# Fitting a minibinder to ribosomal protein uS15

A lone phenylalanine sits among the arginines and lysines on one face of uS15, a protein of the small ribosomal subunit. That face, where oily patches alternate with positive charge, is the target for a helical minibinder of 94 residues. All the structures and binding effects described here come from computer predictions, with no laboratory measurement behind them.

Target sequence: MSLHQERKSELVSKFRTHESDTGSPEVQVALLSERITMLTEHFKTHKKDHHSRRGLLKLVGQRRRLLDYLKSKDVARYKKLIDGLGIRK

Starting binder: MPLSKEELRKEAEEIVKKLRKIAKLAEENPGDADAFAEILKELFNAIDEMGPALKEPKARKLIRDEFRKLVRVLSEKYPEHKEFFNELFDLVFQ

Structure prediction before any mutation:
């Protein structure tokens, strides 16, 4: 298993809502958050990479839509996820 | 149970405080790449928290006004990223 796949499995395990959960909003947000972090680190040193800029905007929009959906559906799940991701420090 | 108008406005005030902290970080660290990454992290987190508040007109106005101020500061302190900050603003408020 590659390092990326090990990290993905770790995030799925940490944020899954049920043993069979591989696609819930919580898991998807956790995976998007990791991708956003990685792309942000790339973007800070590749300032003129317009492809990375567009990719980052897309990921941010996707995560926001999932979080908005989760907050509208179940505020308790939303708060638990936000705390687990460290968004509300 | 959906949040009331007053709860949404209170959430907006907290978000405004976070936007002001981000602006201060940018003011103190012009052109610093590590600070830029931290600024983006905090800004994306603030955007994620805005959701329902943006649907309440007064809360939306509070956040939009402060975000505009932040975009000006960010564009001044990180001019090579001005286009990105404008696109991010449009992502949130379009």
């Amino acid at each position: 298993m590659s390092l990326h796949q090990e990290r993905k499995s770790e995030l799925v395990s940490k944020f899954r809502t049920h043993e069979s959960d591989t696609g819930s909003p919580e898991v998807q947000v956790a995976l998007l958050s990791e991708r956003i972090t990685m792309l942000t680190e790339h973007f800070k040193t590749h300032k003129k990479d317009h492809h990375s800029r567009r990719g980052l905007l897309k990921l941010v929009g996707q995560r926001r839509r999932l979080l908005d959906y989760l907050k509208s559906k179940d505020v308790a799940r939303y708060k638990k996820l936000i705390d687990g991701l460290g968004i509300r420090k | 149970m959906p949040l009331s108008k007053e709860e949404l406005r209170k959430e907006a005030e907290e978000i405004v405080k976070k936007l002001r902290k981000i602006a201060k970080l940018a003011e103190e660290n012009p052109g610093d790449a590590d600070a830029f990454a931290e600024i983006l992290k905090e800004l994306f987190n603030a955007i994620d928290e805005m959701g329902p508040a943006l649907k309440e007109p007064k809360a939306r106005k509070l956040i939009r006004d402060e975000f505009r101020k932040l975009v000006r500061v960010l564009s001044e302190k990180y001019p090579e990223h001005k286009e990105f900050f404008n696109e991010l603003f449009d992502l949130v408020f379009q």

The binder's helix 2 lies across the site, with its F44 against the target's I36, L56 and V60. Helix 4 runs alongside, covering the target's F43, R53 and L57, while acidic side chains pair with the surrounding positive charges. Each round mutates the template, meaning the best design so far, and is judged against it.

## Round 1: F44->L

F44->L is predicted to destabilize the complex severely. The binder's phenylalanine spans target I36, L56 and V60, whereas leucine reaches only V60. Contacts with target F43, R64 and K71 disappear too, suggesting that the large ring helps seat the whole binder. The template keeps F44.

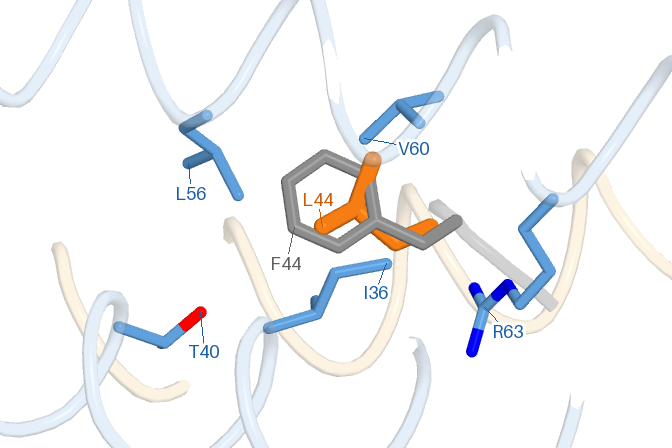
F44->L near target I36, L56 and V60, with the old side chain in gray, the new one in orange and target residues in blue. These views use one predicted model apiece and draw its polar contacts as dashes; the description keeps to bonds found in a majority of the models.

## Round 2: D34->E + E87->F

Together, D34->E + E87->F are expected to hurt badly, and both are dropped. In the template, binder D34 forms a salt bridge with target K44, while binder E87 pairs with R53 and lies against L57. The variant has no reliable placement on the target. Removing the acid beside R53 is a plausible cause, but the two effects cannot be separated.

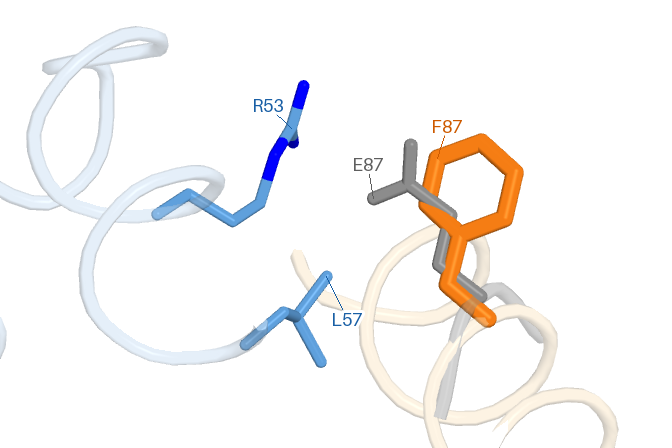
E87->F beside target R53 and L57.

## Round 3: L40->F

The prediction for L40->F is a less stable complex. The ring keeps leucine's contact with target T40 and adds F43, but binder L91 loses touch with target V60. Extra bulk here may disturb the packing of helix 4, so leucine stays.

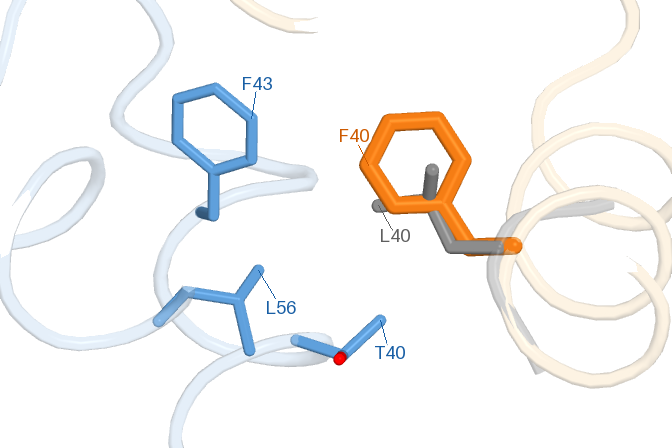
L40->F with target T40, F43 and L56.

## Round 4: K41->L

K41->L is predicted to stabilize the complex. The binder's lysine has no consistent partner, while leucine settles against target T40, and neighboring binder L40 now reaches target F43. The likely benefit is added nonpolar packing and less positive charge facing a basic surface. L41 joins the template.

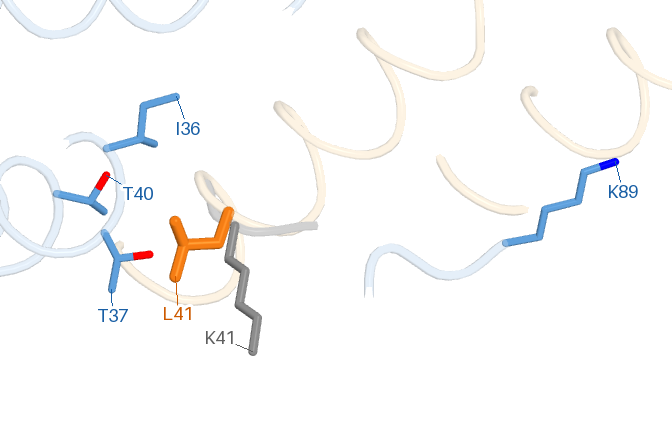
K41->L among target I36, T37, T40 and K89.

## Round 5: E83->W + V92->Y

With E83->W + V92->Y, a large loss of stability is predicted. Binder E83 normally makes a salt bridge with target R53, and binder V92 just grazes R64. With both aromatics present, the binder's position becomes uncertain, so either lost charge or added bulk could be responsible. Neither mutation is kept.

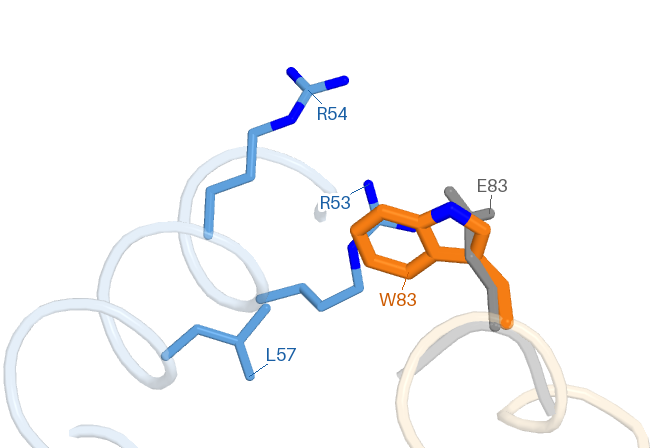
E83->W near target R53, R54 and L57, with the variant overlaid on the earlier design's pose.

## Round 6: D48->A

D48->A is expected to help, and it enters the template. That is surprising, because the aspartate pairs with target R63 and rests on L67, while alanine only brushes R63, L67 and I87. Binder I47 also loses contact with target R64. However, a backbone hydrogen bond appears between binder F44 and R63, so the smaller residue may free the arginine to meet helix 2 more favorably.

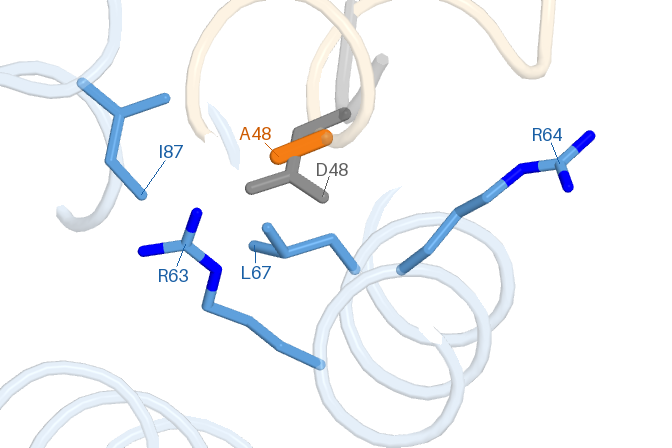
D48->A amid target R63, R64, L67 and I87.

## Round 7: L40->I + F84->H

The pair L40->I + F84->H is predicted to destabilize the complex sharply and is discarded. Binder L40 lies against target T40 and F43, and binder F84 covers F43, R53, L56 and L57. No trustworthy arrangement emerges for the variant. Isoleucine is less suited to a helix and histidine is more polar, so either could upset this shared patch.

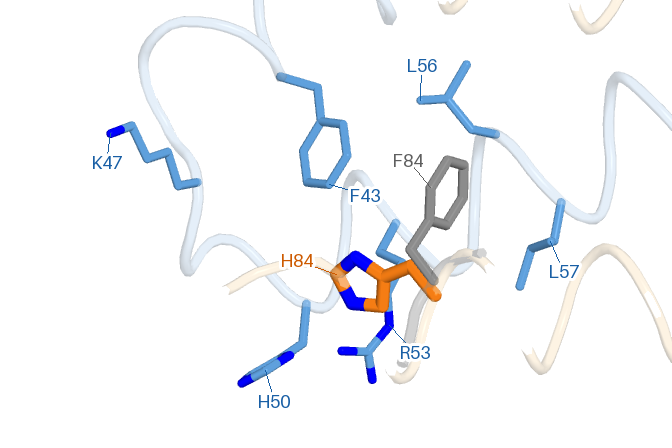
F84->H near target F43, R53, L56 and L57, with the variant superimposed on the earlier pose.

## Round 8: A37->M + E80->F

A37->M + E80->F is expected to hurt a great deal. Binder A37 sits against target K44, and binder E80, in a loop, pairs with target K47. The variant cannot be placed with confidence, leaving crowding by methionine and the missing charge as guesses. The template is unchanged.

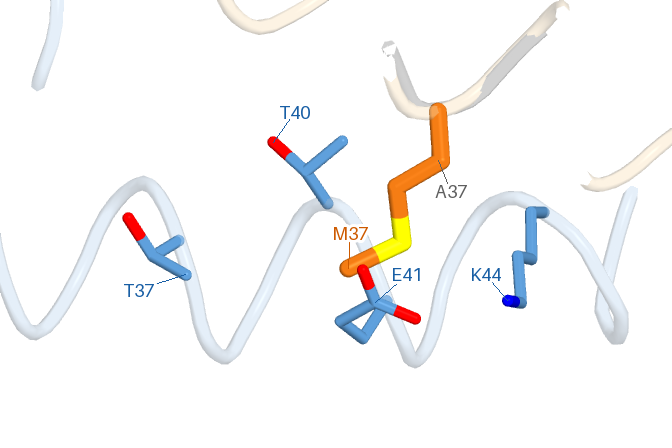
A37->M near target T40, E41 and K44, with the variant set onto the earlier pose.

## Round 9: L3->F

L3->F leaves predicted stability about the same. The binder's leucine hardly reaches target K71, while phenylalanine lies against K71 and V75, and binder K18 gains a hydrogen bond to the backbone of target I87. These peripheral contacts apparently add little, and L3 remains.

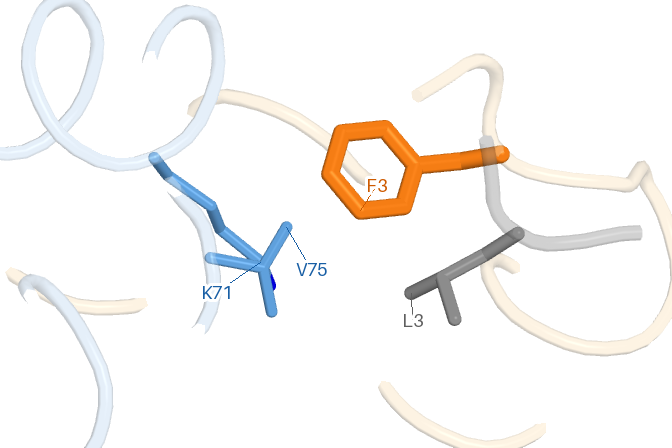
L3->F next to target K71 and V75.

## Round 10: F36->L

F36->L is expected neither to help nor to hurt. The binder's ring touches target F43 and K44, whereas leucine has no lasting target contact. Elsewhere, binder E87 gains packing with R53 and binder E80 loses its bridge to K47. The ring seems dispensable, though with nothing gained the template retains it.

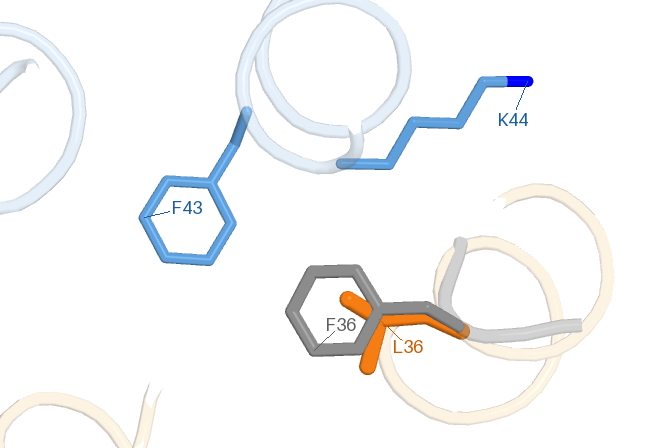
F36->L beside target F43 and K44.

## Round 11: F84->I

For F84->I, the predicted stability barely moves. Isoleucine holds on to target F43 and R53 but gives up L56 and L57. Again, binder E87 packs against R53 and the E80 bridge goes. A smaller hydrophobic residue appears sufficient here, but F84 stays.

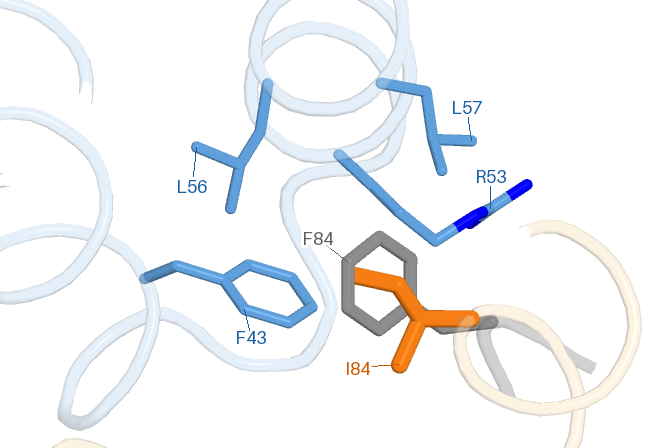
F84->I with target F43, R53, L56 and L57.

## Round 12: N45->A

N45->A is predicted to destabilize the complex. In the template, the asparagine hydrogen-bonds to target R63 and rests against I87. Alanine can only skim R63, and the bridge from binder E80 to target K47 is lost. Since that bridge also vanishes in neutral rounds, the missing amide is the likelier cause. N45 is retained.

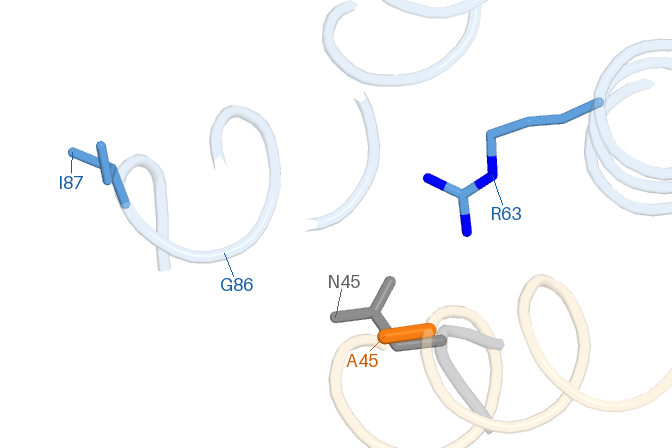
N45->A near target R63, G86 and I87.

## Round 13: D34->E + L91->E

D34->E + L91->E is expected to help, and both pass into the template. Binder E34 preserves the bridge to target K44, although it approaches the like charge of target E41. Binder E91 trades leucine's packing on V60 and G61, and its backbone hydrogen bond to R64, for a salt bridge with R65.

Binder I47 also regains target R64 and binder K55 pairs with D68, while binder E80 lets go of K47. Better charge matching may explain the gain, but neither mutation can claim it alone.

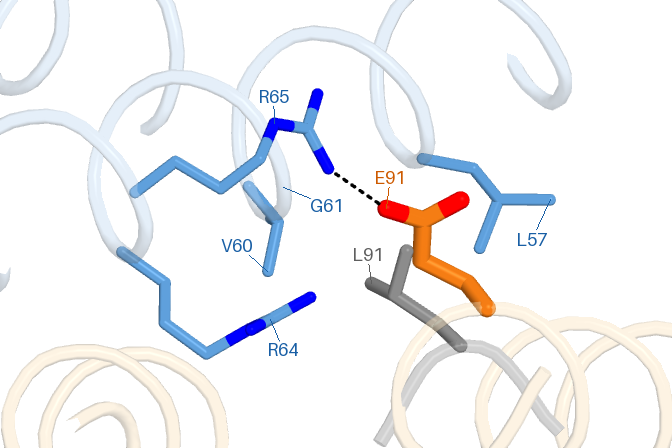
L91->E among target V60, G61, R64 and R65.

## Round 14: E49->D + L54->E

A less stable complex is predicted for E49->D + L54->E. Binder D49 keeps the bridge to target R88 and swaps packing on I87 for contact with R88 and a hydrogen bond to Y78. Binder E54 pairs with R64, which leucine only grazes. Binder K18 does end up near the like charge of R88, but the contacts offer no clear explanation. Both mutations are set aside.

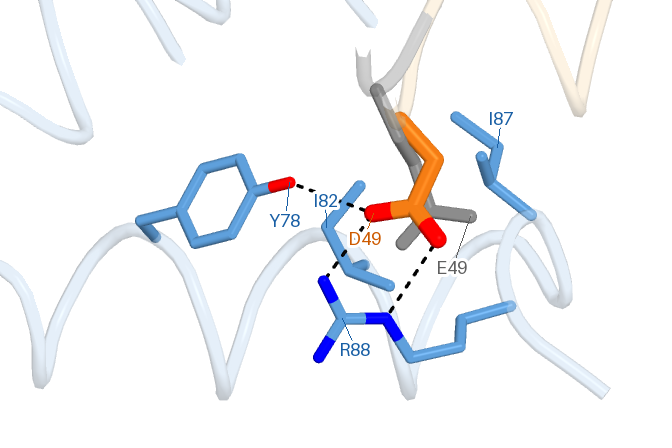
E49->D with target Y78, I82, I87 and R88.

## Round 15: A48->D

A48->D, which restores the starting residue, is expected to hurt considerably. Aspartate replaces alanine's light contacts with a bridge to target R63 and packing on L67. Meanwhile, binder F44 and N45 lose their hydrogen bonds to R63, and binder E42 parts from target K89. As in round 6, the acid seems to compete with its own neighbors for the arginine. A48 stays.

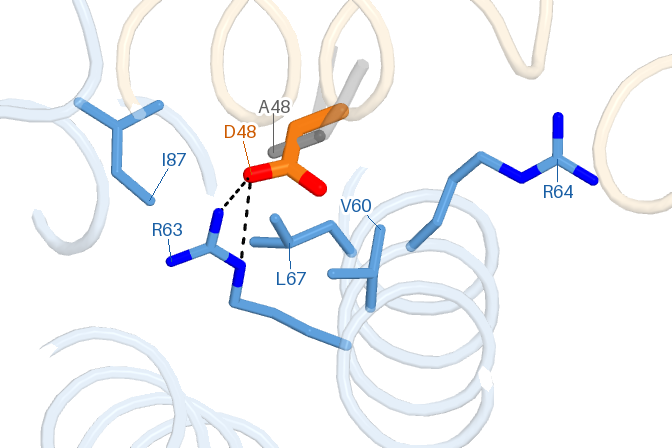
A48->D near target R63, R64, L67 and I87.

## Round 16: F44->A

F44->A is predicted to destabilize the complex drastically. Alanine keeps none of the phenylalanine's contacts with target I36, L56, V60 and R63. The binder shifts, bringing its E91 against target L57 and breaking links to target F43, K44 and K89. This supports an anchoring role for F44, which is kept.

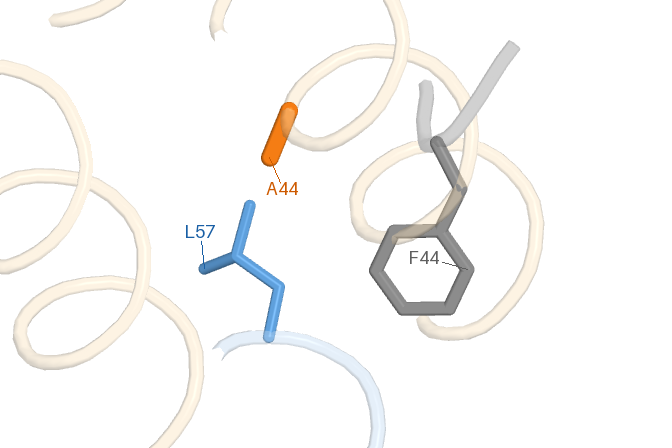
F44->A with target L57, the old binder overlaid on the new pose.

## Round 17: E49->T

Little change in stability is predicted for E49->T. The binder's glutamate lies on target I87 and pairs with R88, while threonine merely brushes Y78 and I87. Contacts from binder E42 to K89 and from binder I47 to R64 also lapse. These interactions appear to be optional, though the template keeps E49.

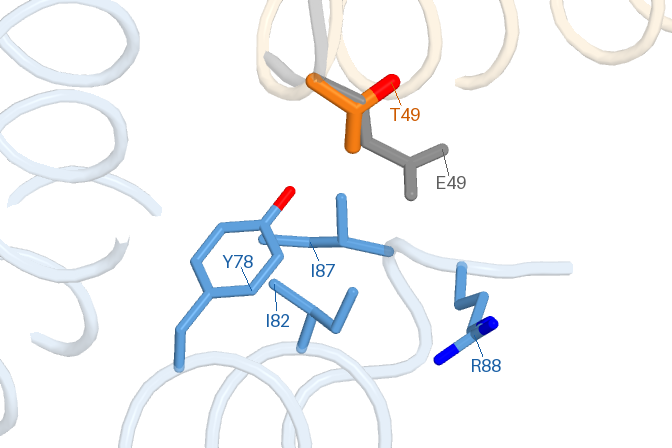
E49->T beside target Y78, I87 and R88.

## Round 18: E11->Q + L88->Y

E11->Q + L88->Y is expected to hurt heavily, and neither is adopted. Glutamine gives up the binder's salt bridge with target K71. Tyrosine extends leucine's contact with target L57 to V60, and binder E91 gains a bridge to R64. However, binder I47 loses V60 and R64, and binder F44 loses its hydrogen bond to R63. The tyrosine may crowd helix 2, but the lost charge could matter as well.

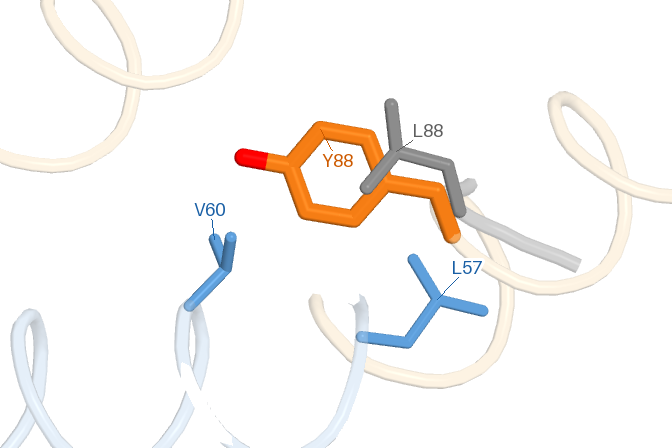
L88->Y against target L57 and V60.

## Round 19: N45->L

N45->L is predicted to destabilize the complex strongly. Leucine cannot make asparagine's hydrogen bond to target R63 and only skims R63, L85 and I87. The binder also loses its bridges to target R88 and K89 and its I47 contact with R64. With alanine also unfavorable, this position seems to need a polar group that fits closely. N45 stays.

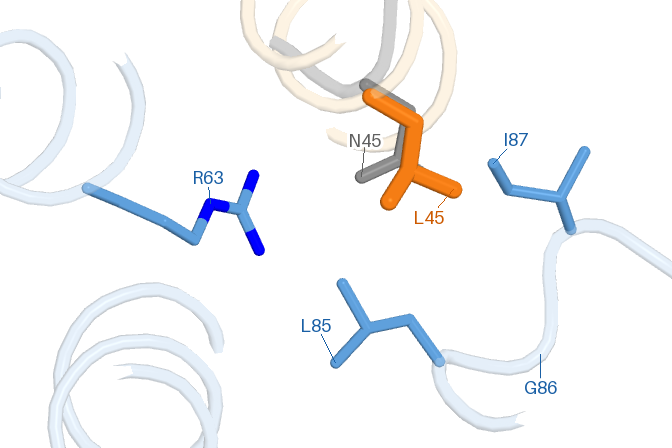
N45->L near target R63, L85, G86 and I87.

## The resulting design

The best design is the round 13 template, carrying D34->E + K41->L + D48->A + L91->E. It is predicted to form a far more stable complex than the starting binder, with a confidently modelled interface.

Final binder: MPLSKEELRKEAEEIVKKLRKIAKLAEENPGDAEAFAEILLELFNAIAEMGPALKEPKARKLIRDEFRKLVRVLSEKYPEHKEFFNELFDEVFQ

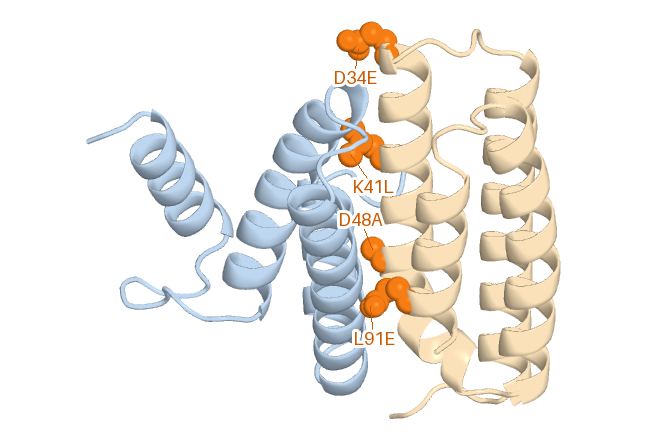
The whole final complex, with the target in pale blue, the binder in pale orange and the side chains that differ from the start as orange spheres.

## What uS15 wants from a binder

The predictions favor a large aromatic anchor at binder position 44, covering target I36, L56 and V60. Nearby, leucines at binder positions 40 and 41 suit the surface around target T40 and F43. Position 84 accepts phenylalanine or isoleucine, while positions 3, 36 and 49 tolerate the single changes tried.

Around target R63, the preferred arrangement is asparagine at binder position 45 and a small, neutral residue at 48, leaving the arginine free to hydrogen-bond to helix 2. At the rim, the favored design places glutamates at binder positions 11, 34, 83, 87 and 91, facing target K71, K44, R53 and R65. Their individual worth is uncertain, since they change only in paired mutations.

The predictions argue against shrinking binder F44, enlarging L40, making position 45 nonpolar or putting aspartate at 48. Even on this positively charged target, an extra salt bridge seems worthwhile only when the neighboring hydrogen bonds and packing can accommodate it.